Reshaping a nanobody against citrate lyase acyl carrier protein 2

The surface this nanobody covers on citrate lyase acyl carrier protein 2, from Enterobacteriaceae, is a stretch of beta strands with adjoining loops and part of a helix. Exposed leucine and methionine side chains lie there among acidic and basic ones.

Target sequence: MKIIKDALAGTLESSDVMIRIGPSSEPGIRLELESLVKQQFGAAIEQVVRETLAKLGVERALVSVDDKGALECILRARVQAAALRAAEQTEIQWSAL

Starting nanobody: QVQLVESGGGLVQAGGSLRLSCAASGSISSNYLVGWYRQAPGKQRELVAVIFDEENIDYADSVEGRSTISSDNAKNTVYLQLSSLKPEDTAVYYCNAVYWDDSRWKFTRSYWGQGTQVTVSS

Predicted starting complex, target first:
Amino acid sequence: MKIIKDALAGTLESSDVMIRIGPSSEPGIRLELESLVKQQFGAAIEQVVRETLAKLGVERALVSVDDKGALECILRARVQAAALRAAEQTEIQWSAL
Amino acid sequence: QVQLVESGGGLVQAGGSLRLSCAASGSISSNYLVGWYRQAPGKQRELVAVIFDEENIDYADSVEGRSTISSDNAKNTVYLQLSSLKPEDTAVYYCNAVYWDDSRWKFTRSYWGQGTQVTVSS
Repeated sequence: MKIIKDALAGTLESSDVMIRIGPSSEPGIRLELESLVKQQFGAAIEQVVRETLAKLGVERALVSVDDKGALECILRARVQAAALRAAEQTEIQWSAL
Repeated sequence: QVQLVESGGGLVQAGGSLRLSCAASGSISSNYLVGWYRQAPGKQRELVAVIFDEENIDYADSVEGRSTISSDNAKNTVYLQLSSLKPEDTAVYYCNAVYWDDSRWKFTRSYWGQGTQVTVSS
């Protein structure tokens, strides 16, 4: 899956997460993380984001995560939605969730 | 600094329509996530709709199919069209804008309007 444009999914509300994904001029995933629980769970949040993108076959992207205490299942859903929008995909691949 | 002023609220009968406007003191046509939120008495504030651009729009389930968010960049204004209004849509509606900082690649400053009252009579 190739990221071809910027896209967003989620909200900045309590218990949600805002994800923005955009094209990168460099290989790999470049991640900016803000989180209410960054000290305790920042590494775990980053791992979920990277794992979700790897399962979708995204090898190159800029990613912004603004976490307001989202459950892991919400985090995965928002990352997938943003990636699909940013790749102009219209179908969800449920096996990748 | 961005100042936001909501307008277009008022009293409307059930089944009616209203268009809410969020006018900004400066450009919000790029790098702003603009949202409409509402708060009924005794309830928590909830999302209604957000727009970043024409390809990045989301709606709350409670208003999907009954609302349209749009922007007029020339007027620095974001609109929320509400239709098929129900008494449970009665609330103060707030506009919110959150700046996206391209150089830091993250959301930063947040701005809120004062709100506009929508009252739906049965």

All structures and binding outcomes here come from computation, and none has been measured. Residues are numbered sequentially along each chain, not by an antibody scheme. Every substitution is in the binder, whose binding loops are CDR1, CDR2 and CDR3. Each trial is compared with the parent, the best design so far, and only an improvement is carried forward.

Lys106 in CDR3 forms a salt bridge with target Glu34. Is K106R predicted to be a help, a hindrance, or neither for binding? A help, and it joins the parent. Arginine keeps the bridge, and its broader charged group may suit the glutamate better. Elsewhere, binder Tyr37 gains a hydrogen bond to target Glu13, while binder Asp58 loses its salt bridge to target Arg85.

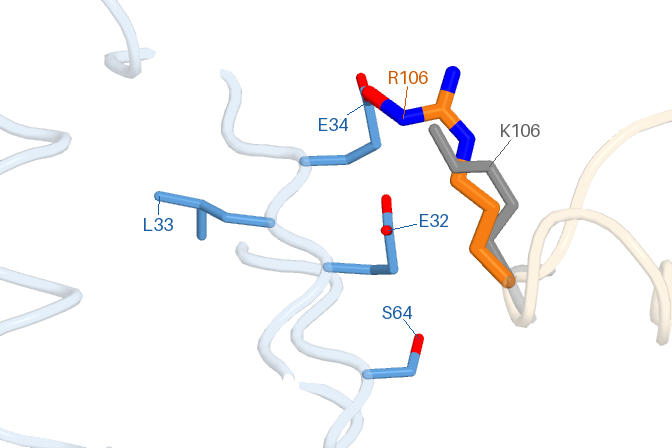
K106R near target Glu32, Glu34 and Ser64, with the old side chain gray, the new one orange and target residues blue. The close-ups each come from a single predicted structure, whose polar contacts are dashed; the discussion ignores those that don't recur across predictions.

Phe52 in CDR2 rests on target Leu8 and Arg20, and Phe107 in CDR3 on target Leu8 and Met18. Is predicted binding lower or higher after F52M+F107K? Much lower, and the binder can no longer be placed reliably. Removing both rings and adding a charge probably spoils the hydrophobic cover over Leu8.

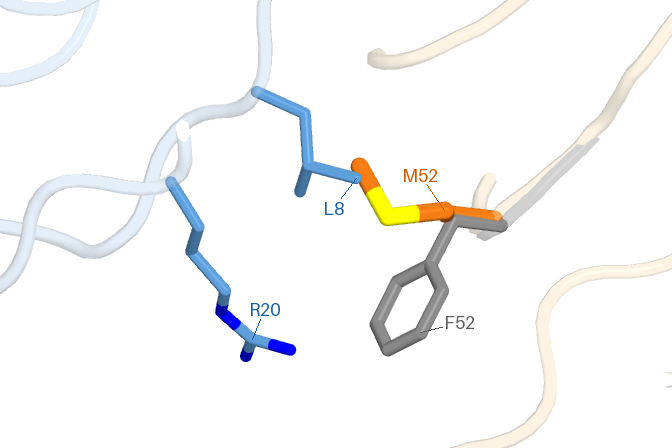
F52M, overlaid on the parent's pose, with target Leu8 and Arg20.

Trp100 in CDR3 touches target Ser64 and shares target Arg20 with binder Phe52. Does F52E+W100Q strengthen modelled binding? No, it gets far weaker, with no dependable bound arrangement. Two polar side chains seem poor replacements for broad aromatic faces, though their effects cannot be separated.

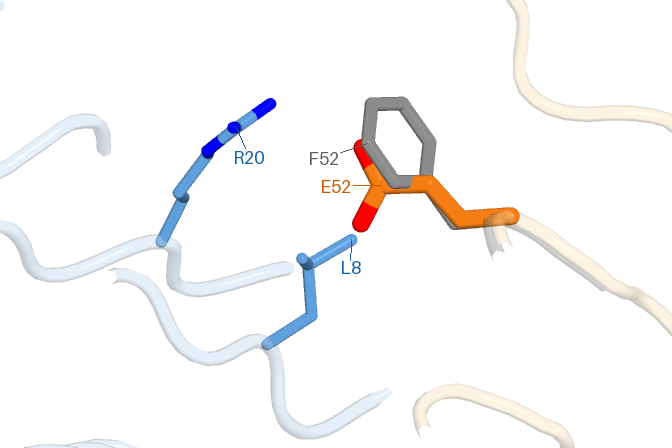
F52E, overlaid on the parent's pose, with target Leu8 and Arg20.

In CDR3, Val98 touches target Leu12, while Tyr99 makes no lasting contact. Is V98R+Y99R expected to be affinity-enhancing or affinity-reducing? Expected to be enhancing, and both substitutions are kept. Arg98 still meets Leu12, and Arg99 has no steady partner. Among other shifts, binder Asp58 regains target Arg85 and binder Phe52 leaves target Arg20. Positive charge may suit the loop bearing target Glu13, although neither new arginine forms a salt bridge with the target.

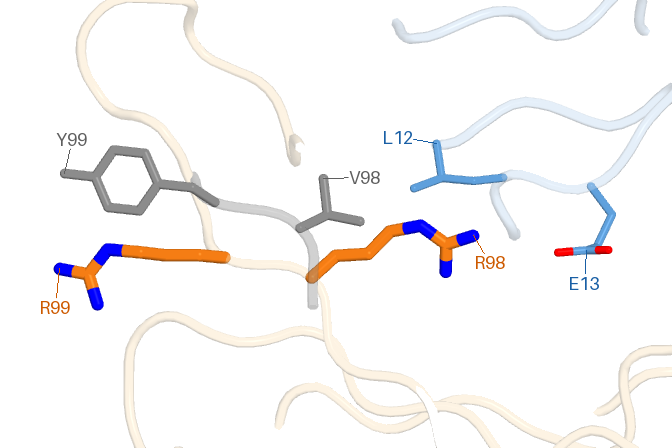
V98R+Y99R with target Leu12 and Glu13.

Leu33 in CDR1 touches target Met18. Trp105 in CDR3 lies across target Glu32, Leu62, Val63 and Ser64, with a backbone hydrogen bond to Ser64. Up, down, or flat: predicted binding after L33M+W105E? Sharply down, and no trustworthy complex emerges. The new glutamate may be repelled by target Glu32, but the methionine could also contribute.

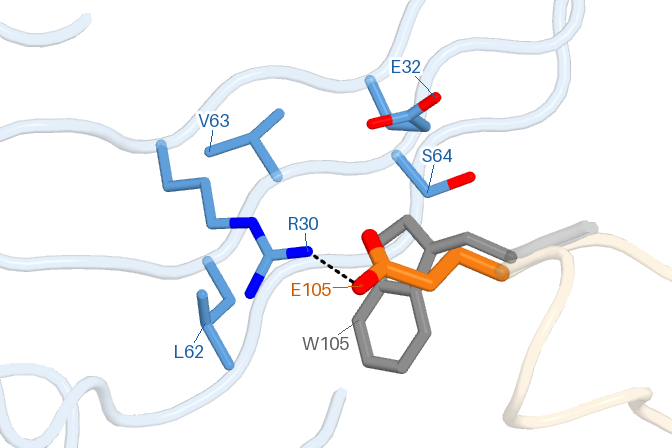
W105E with target Arg30, Glu32, Leu62, Val63 and Ser64.

Alanine at binder position 105 removes the ring that covers target Leu62 through Ser64. What is the computed verdict on W105A: a help, a hindrance, or neither? Neither, really, so the parent stays. Ala105 keeps the Glu32 contact and the backbone bond to Ser64, and binder Arg106 picks up a salt bridge to target Glu34. The backbone apparently matters more here than the large ring.

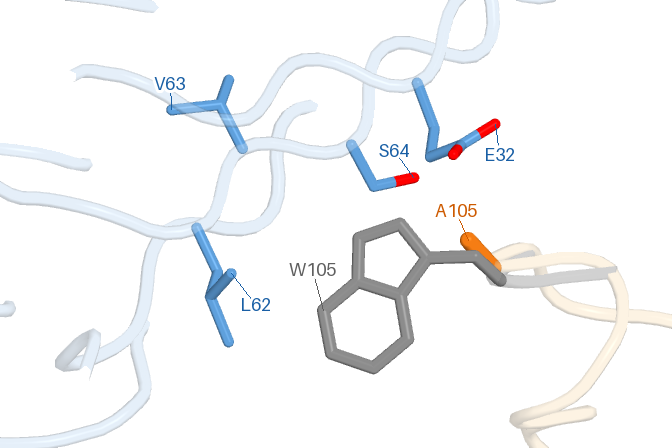
W105A with target Glu32, Leu62, Val63 and Ser64.

Asn56 in CDR2 sits against target Ala7 and Leu8 and hydrogen-bonds to the Leu8 backbone, while binder Arg98 touches target Leu12. Does N56Q+R98L strengthen predicted binding? No, it gets much weaker. Gln56 keeps the bond but not the close fit, Leu98 still meets Leu12, and the binder shifts, its Tyr37 bonding to the backbone of target Leu12 instead of to Glu13. The longer amide, the lost charge or both may be responsible.

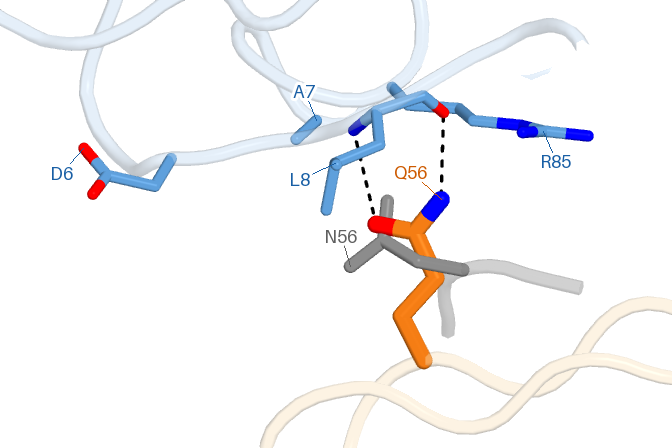
N56Q with target Asp6, Ala7, Leu8 and Arg85.

Ile57 in CDR2 makes a backbone hydrogen bond to target Arg85, and binder Arg106 leans on target Glu34. Is modelled binding lower or higher after I57Y+R106K? Far lower, with the binder's position left uncertain. Lysine reverses an earlier gain, but the starting design docks with it, so the change at 57 probably contributes too.

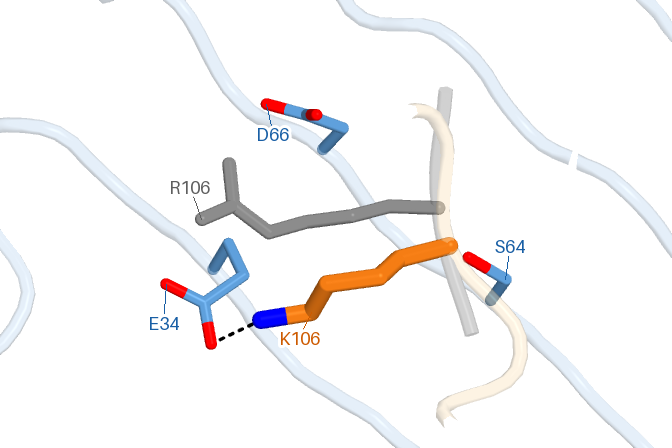
R106K with target Glu34, Ser64 and Asp66.

Binder Leu33 meets target Met18, and binder Ile57 bonds to target Arg85. Is L33H+I57L expected to enhance or reduce affinity? Expected to reduce it greatly. His33 still reaches Met18, but Leu57 has no stable contact, and binder Tyr37 loses its hydrogen bond to target Glu13. Those lost bonds and a polar ring against methionine are plausible costs.

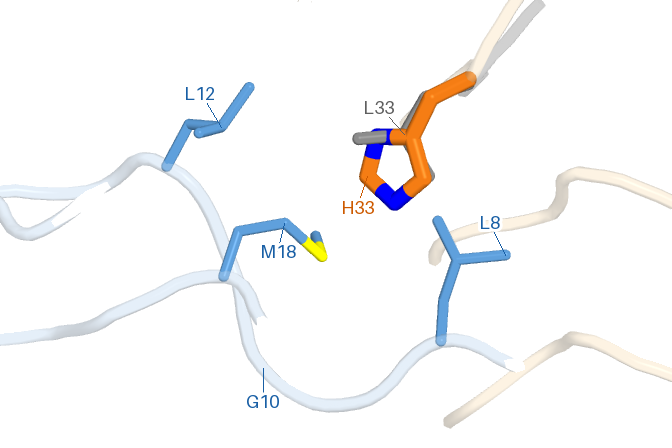
L33H with target Leu8, Gly10, Leu12 and Met18.

Binder Ile57 and Arg106 meet separate parts of the target, Arg85 in a helix and Glu34 in a strand. Up, down, or flat: computed binding after I57H+R106K? Far down, without a credible docking. This echoes I57Y+R106K, and again the loss cannot be assigned to one substitution.

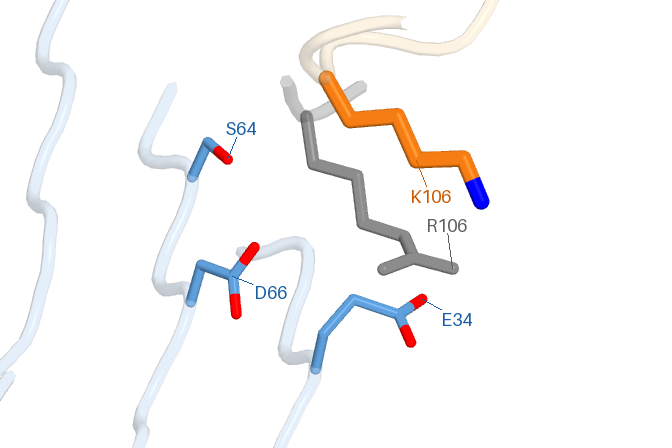
R106K with target Glu34, Ser64 and Asp66.

Val50 in CDR2 only grazes target Gly10 and Thr11, while binder Ile57 holds target Arg85 through its backbone. Is V50T+I57W a predicted help, a hindrance, or neither? Neither, really, and it is not kept. Thr50 has no persistent contact, and Trp57 just brushes Arg85. The salt bridge from binder Asp58 to Arg85 goes, perhaps offset by one from binder Arg106 to target Glu34. Bulk alone seems not to explain the other results at 57.

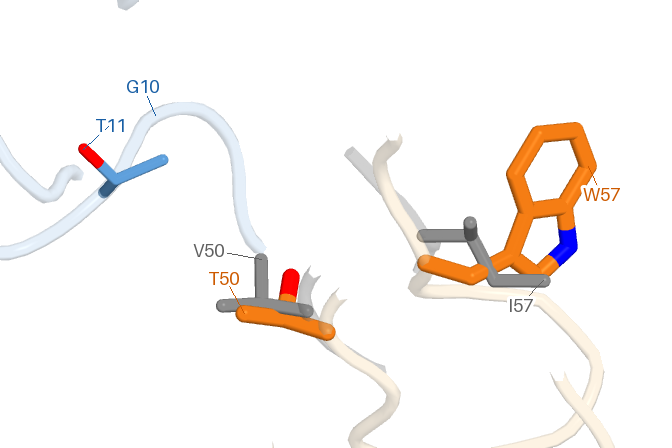
V50T+I57W with target Gly10 and Thr11.

Binder Phe52 and Phe107 both press on target Leu8, and Phe107 also on target Met18. Is predicted binding lower or higher after F52H+F107M? Much lower, and no convincing complex forms. A smaller polar ring and a flexible chain probably cover this hydrophobic patch less well.

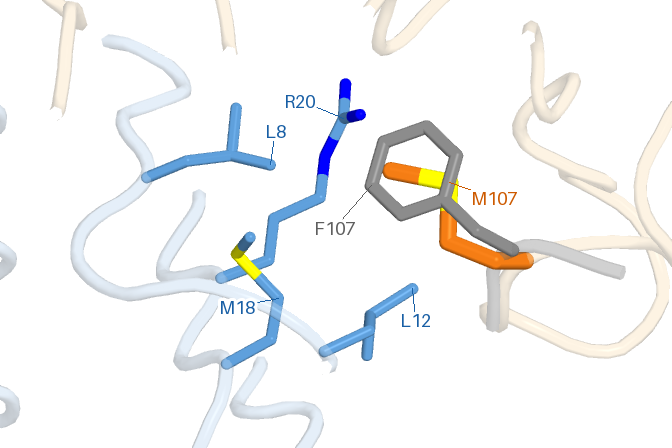
F107M with target Leu8, Leu12, Met18 and Arg20.

Binder Trp105 spans target Glu32 and Leu62 through Ser64, whereas Arg109 in CDR3 has no regular partner. Does W105F+R109G strengthen modelled binding? Yes, it does, and the pair enters the parent. Phe105 gives up Leu62 but keeps the rest, including the backbone bond, and Gly109 makes no steady contact. The contacts do not explain the gain, which could come from either substitution.

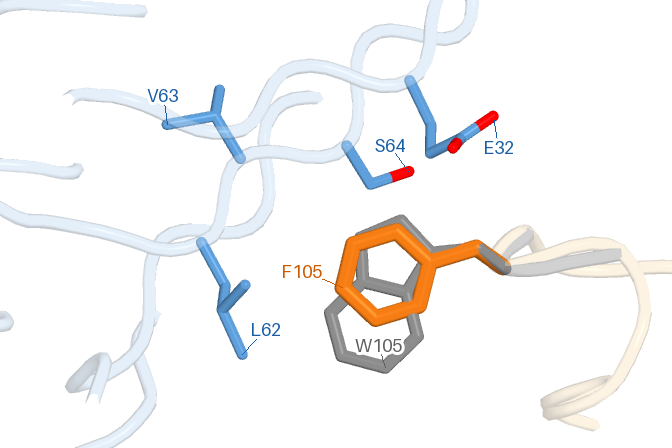
W105F with target Glu32, Leu62, Val63 and Ser64.

Binder Arg98 lies against target Leu12, and binder Trp100 against target Arg20. Is R98N+W100F expected to be affinity-enhancing or affinity-reducing? Expected to be strongly reducing. Both contacts survive, and Phe100 adds target Ser64. However, binder Leu33, Leu47 and Ile57 lose contacts with target Met18, Glu13 and Arg85, respectively, suggesting that the changes in CDR3 loosen the fit elsewhere.

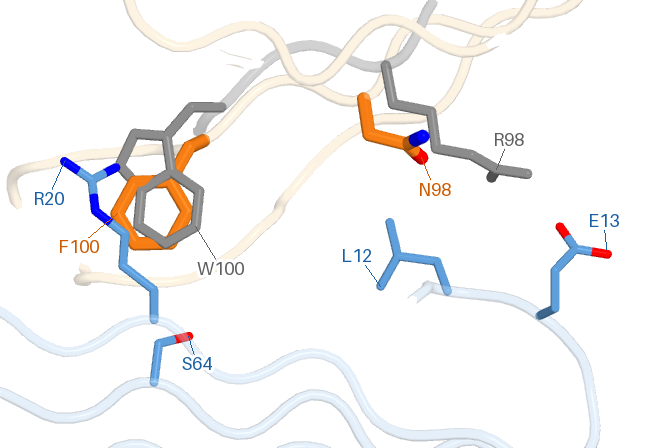
R98N+W100F with target Leu12, Glu13, Arg20 and Ser64.

Binder Asn56 bonds to the backbone of target Leu8, and binder Phe105 touches target Glu32, Val63 and Ser64. Up, down, or flat: predicted binding after N56M+F105L? Steeply down. Met56 lies along target Asp6, Ala7 and Leu8 without the hydrogen bond, and Leu105 keeps only Glu32 and the backbone bond. Binder Glu55 and Asp58 lose salt bridges to target Lys5 and Arg78, so the asparagine may help hold CDR2 in place.

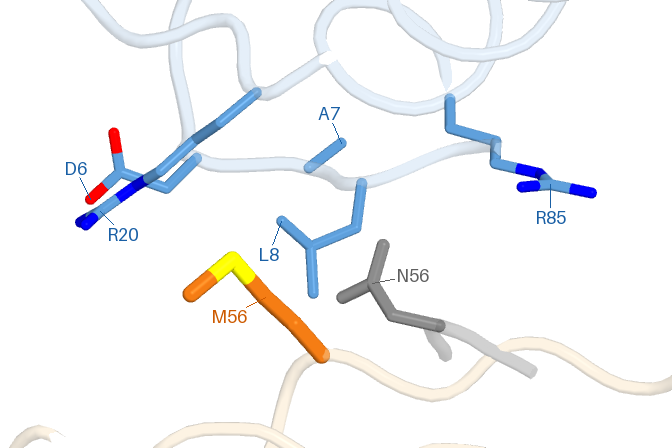
N56M with target Asp6, Ala7, Leu8, Arg20 and Arg85.

Binder Phe52 covers target Leu8, while binder Phe105 lies along target Val63 and Ser64. Is F52L+F105Y computed to help binding, hinder it, or neither? It is a large hindrance, leaving the binding mode unresolved. Losing the ring at 52 is a plausible cause, though the added hydroxyl at 105 may also fit poorly.

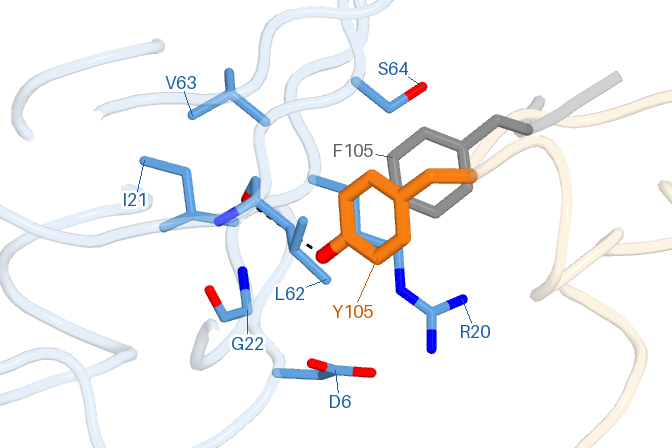
F105Y with target Arg20, Leu62, Val63 and Ser64.

Tryptophan at binder position 52 enlarges the ring that rests on target Leu8. Is predicted binding lower or higher after F52W? Neither; it is essentially the same, and the parent stands. Trp52 keeps Leu8, while binder Asn56 fits less closely against it and binder Phe107 gains target Leu12. Either large aromatic side chain appears to serve.

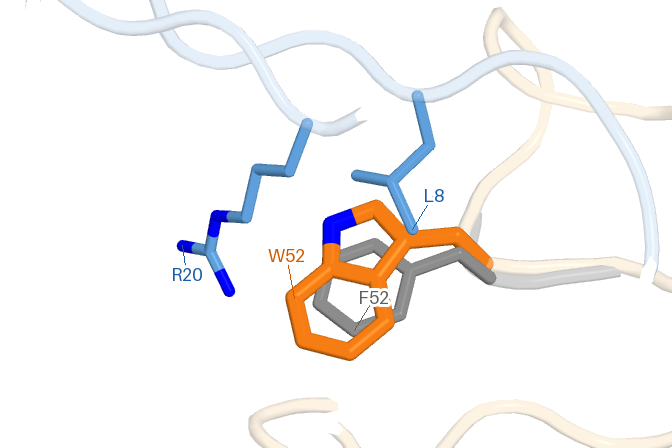
F52W with target Leu8 and Arg20.

Binder Asn56 and Ile57 hydrogen-bond to target Leu8 and Arg85, respectively. Does N56L+I57N strengthen computed binding? No, it gets far weaker, and the binder finds no reliable seat. Leucine cannot supply the side-chain hydrogen bond, a likely cost, although the change at 57 may add to it.

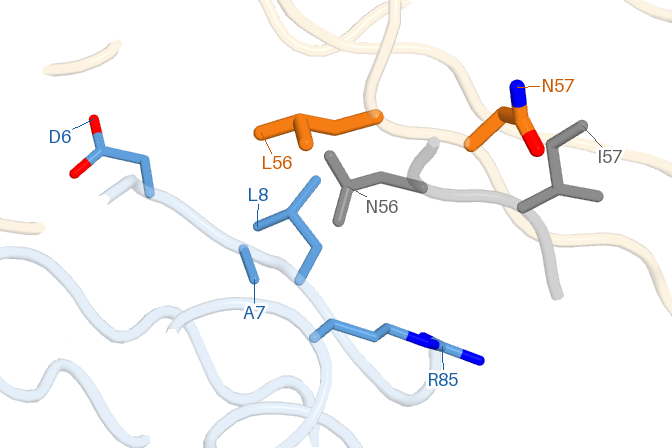
N56L+I57N with target Asp6, Ala7, Leu8 and Arg85.

The best design overall carries V98R+Y99R+W105F+K106R+R109G. It is predicted to bind far better than the starting nanobody, and its interface is modelled with confidence.

Final sequence: QVQLVESGGGLVQAGGSLRLSCAASGSISSNYLVGWYRQAPGKQRELVAVIFDEENIDYADSVEGRSTISSDNAKNTVYLQLSSLKPEDTAVYYCNARRWDDSRFRFTGSYWGQGTQVTVSS

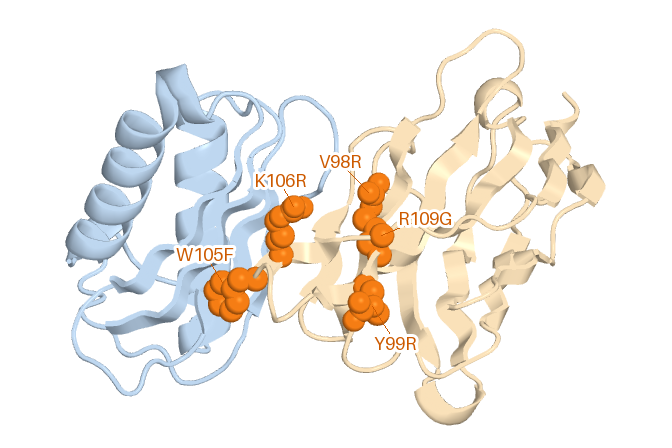
The whole final complex, with the target pale blue, the binder pale orange and side chains that differ from the start as orange spheres.

The predictions favor a binder that covers target Leu8 and Met18 with hydrophobic side chains: phenylalanine or tryptophan at 52, phenylalanine at 107 and leucine at 33, with Trp100 alongside on target Arg20. They also favor a polar CDR2 network, in which Asn56 bonds to the backbone of target Leu8, Ile57 to target Arg85, and Glu55 and Asp58 pair with target Lys5, Arg78 and Arg85. Framework Tyr37 and Leu47 hold the loop around target Glu13.

In CDR3, the predictions prefer arginine at 106 beside target Glu34, and the arginine pair at 98 and 99 near target Leu12. Binder position 105 supplies a backbone bond to target Ser64 and tolerates alanine, though phenylalanine together with Gly109 does best. Changes to avoid are removing the hydrophobic rings over target Leu8, replacing binder Asn56 or Arg98, and placing an acid beside target Glu32. Each of these warnings rests on paired substitutions, so the cost of any single change remains an inference.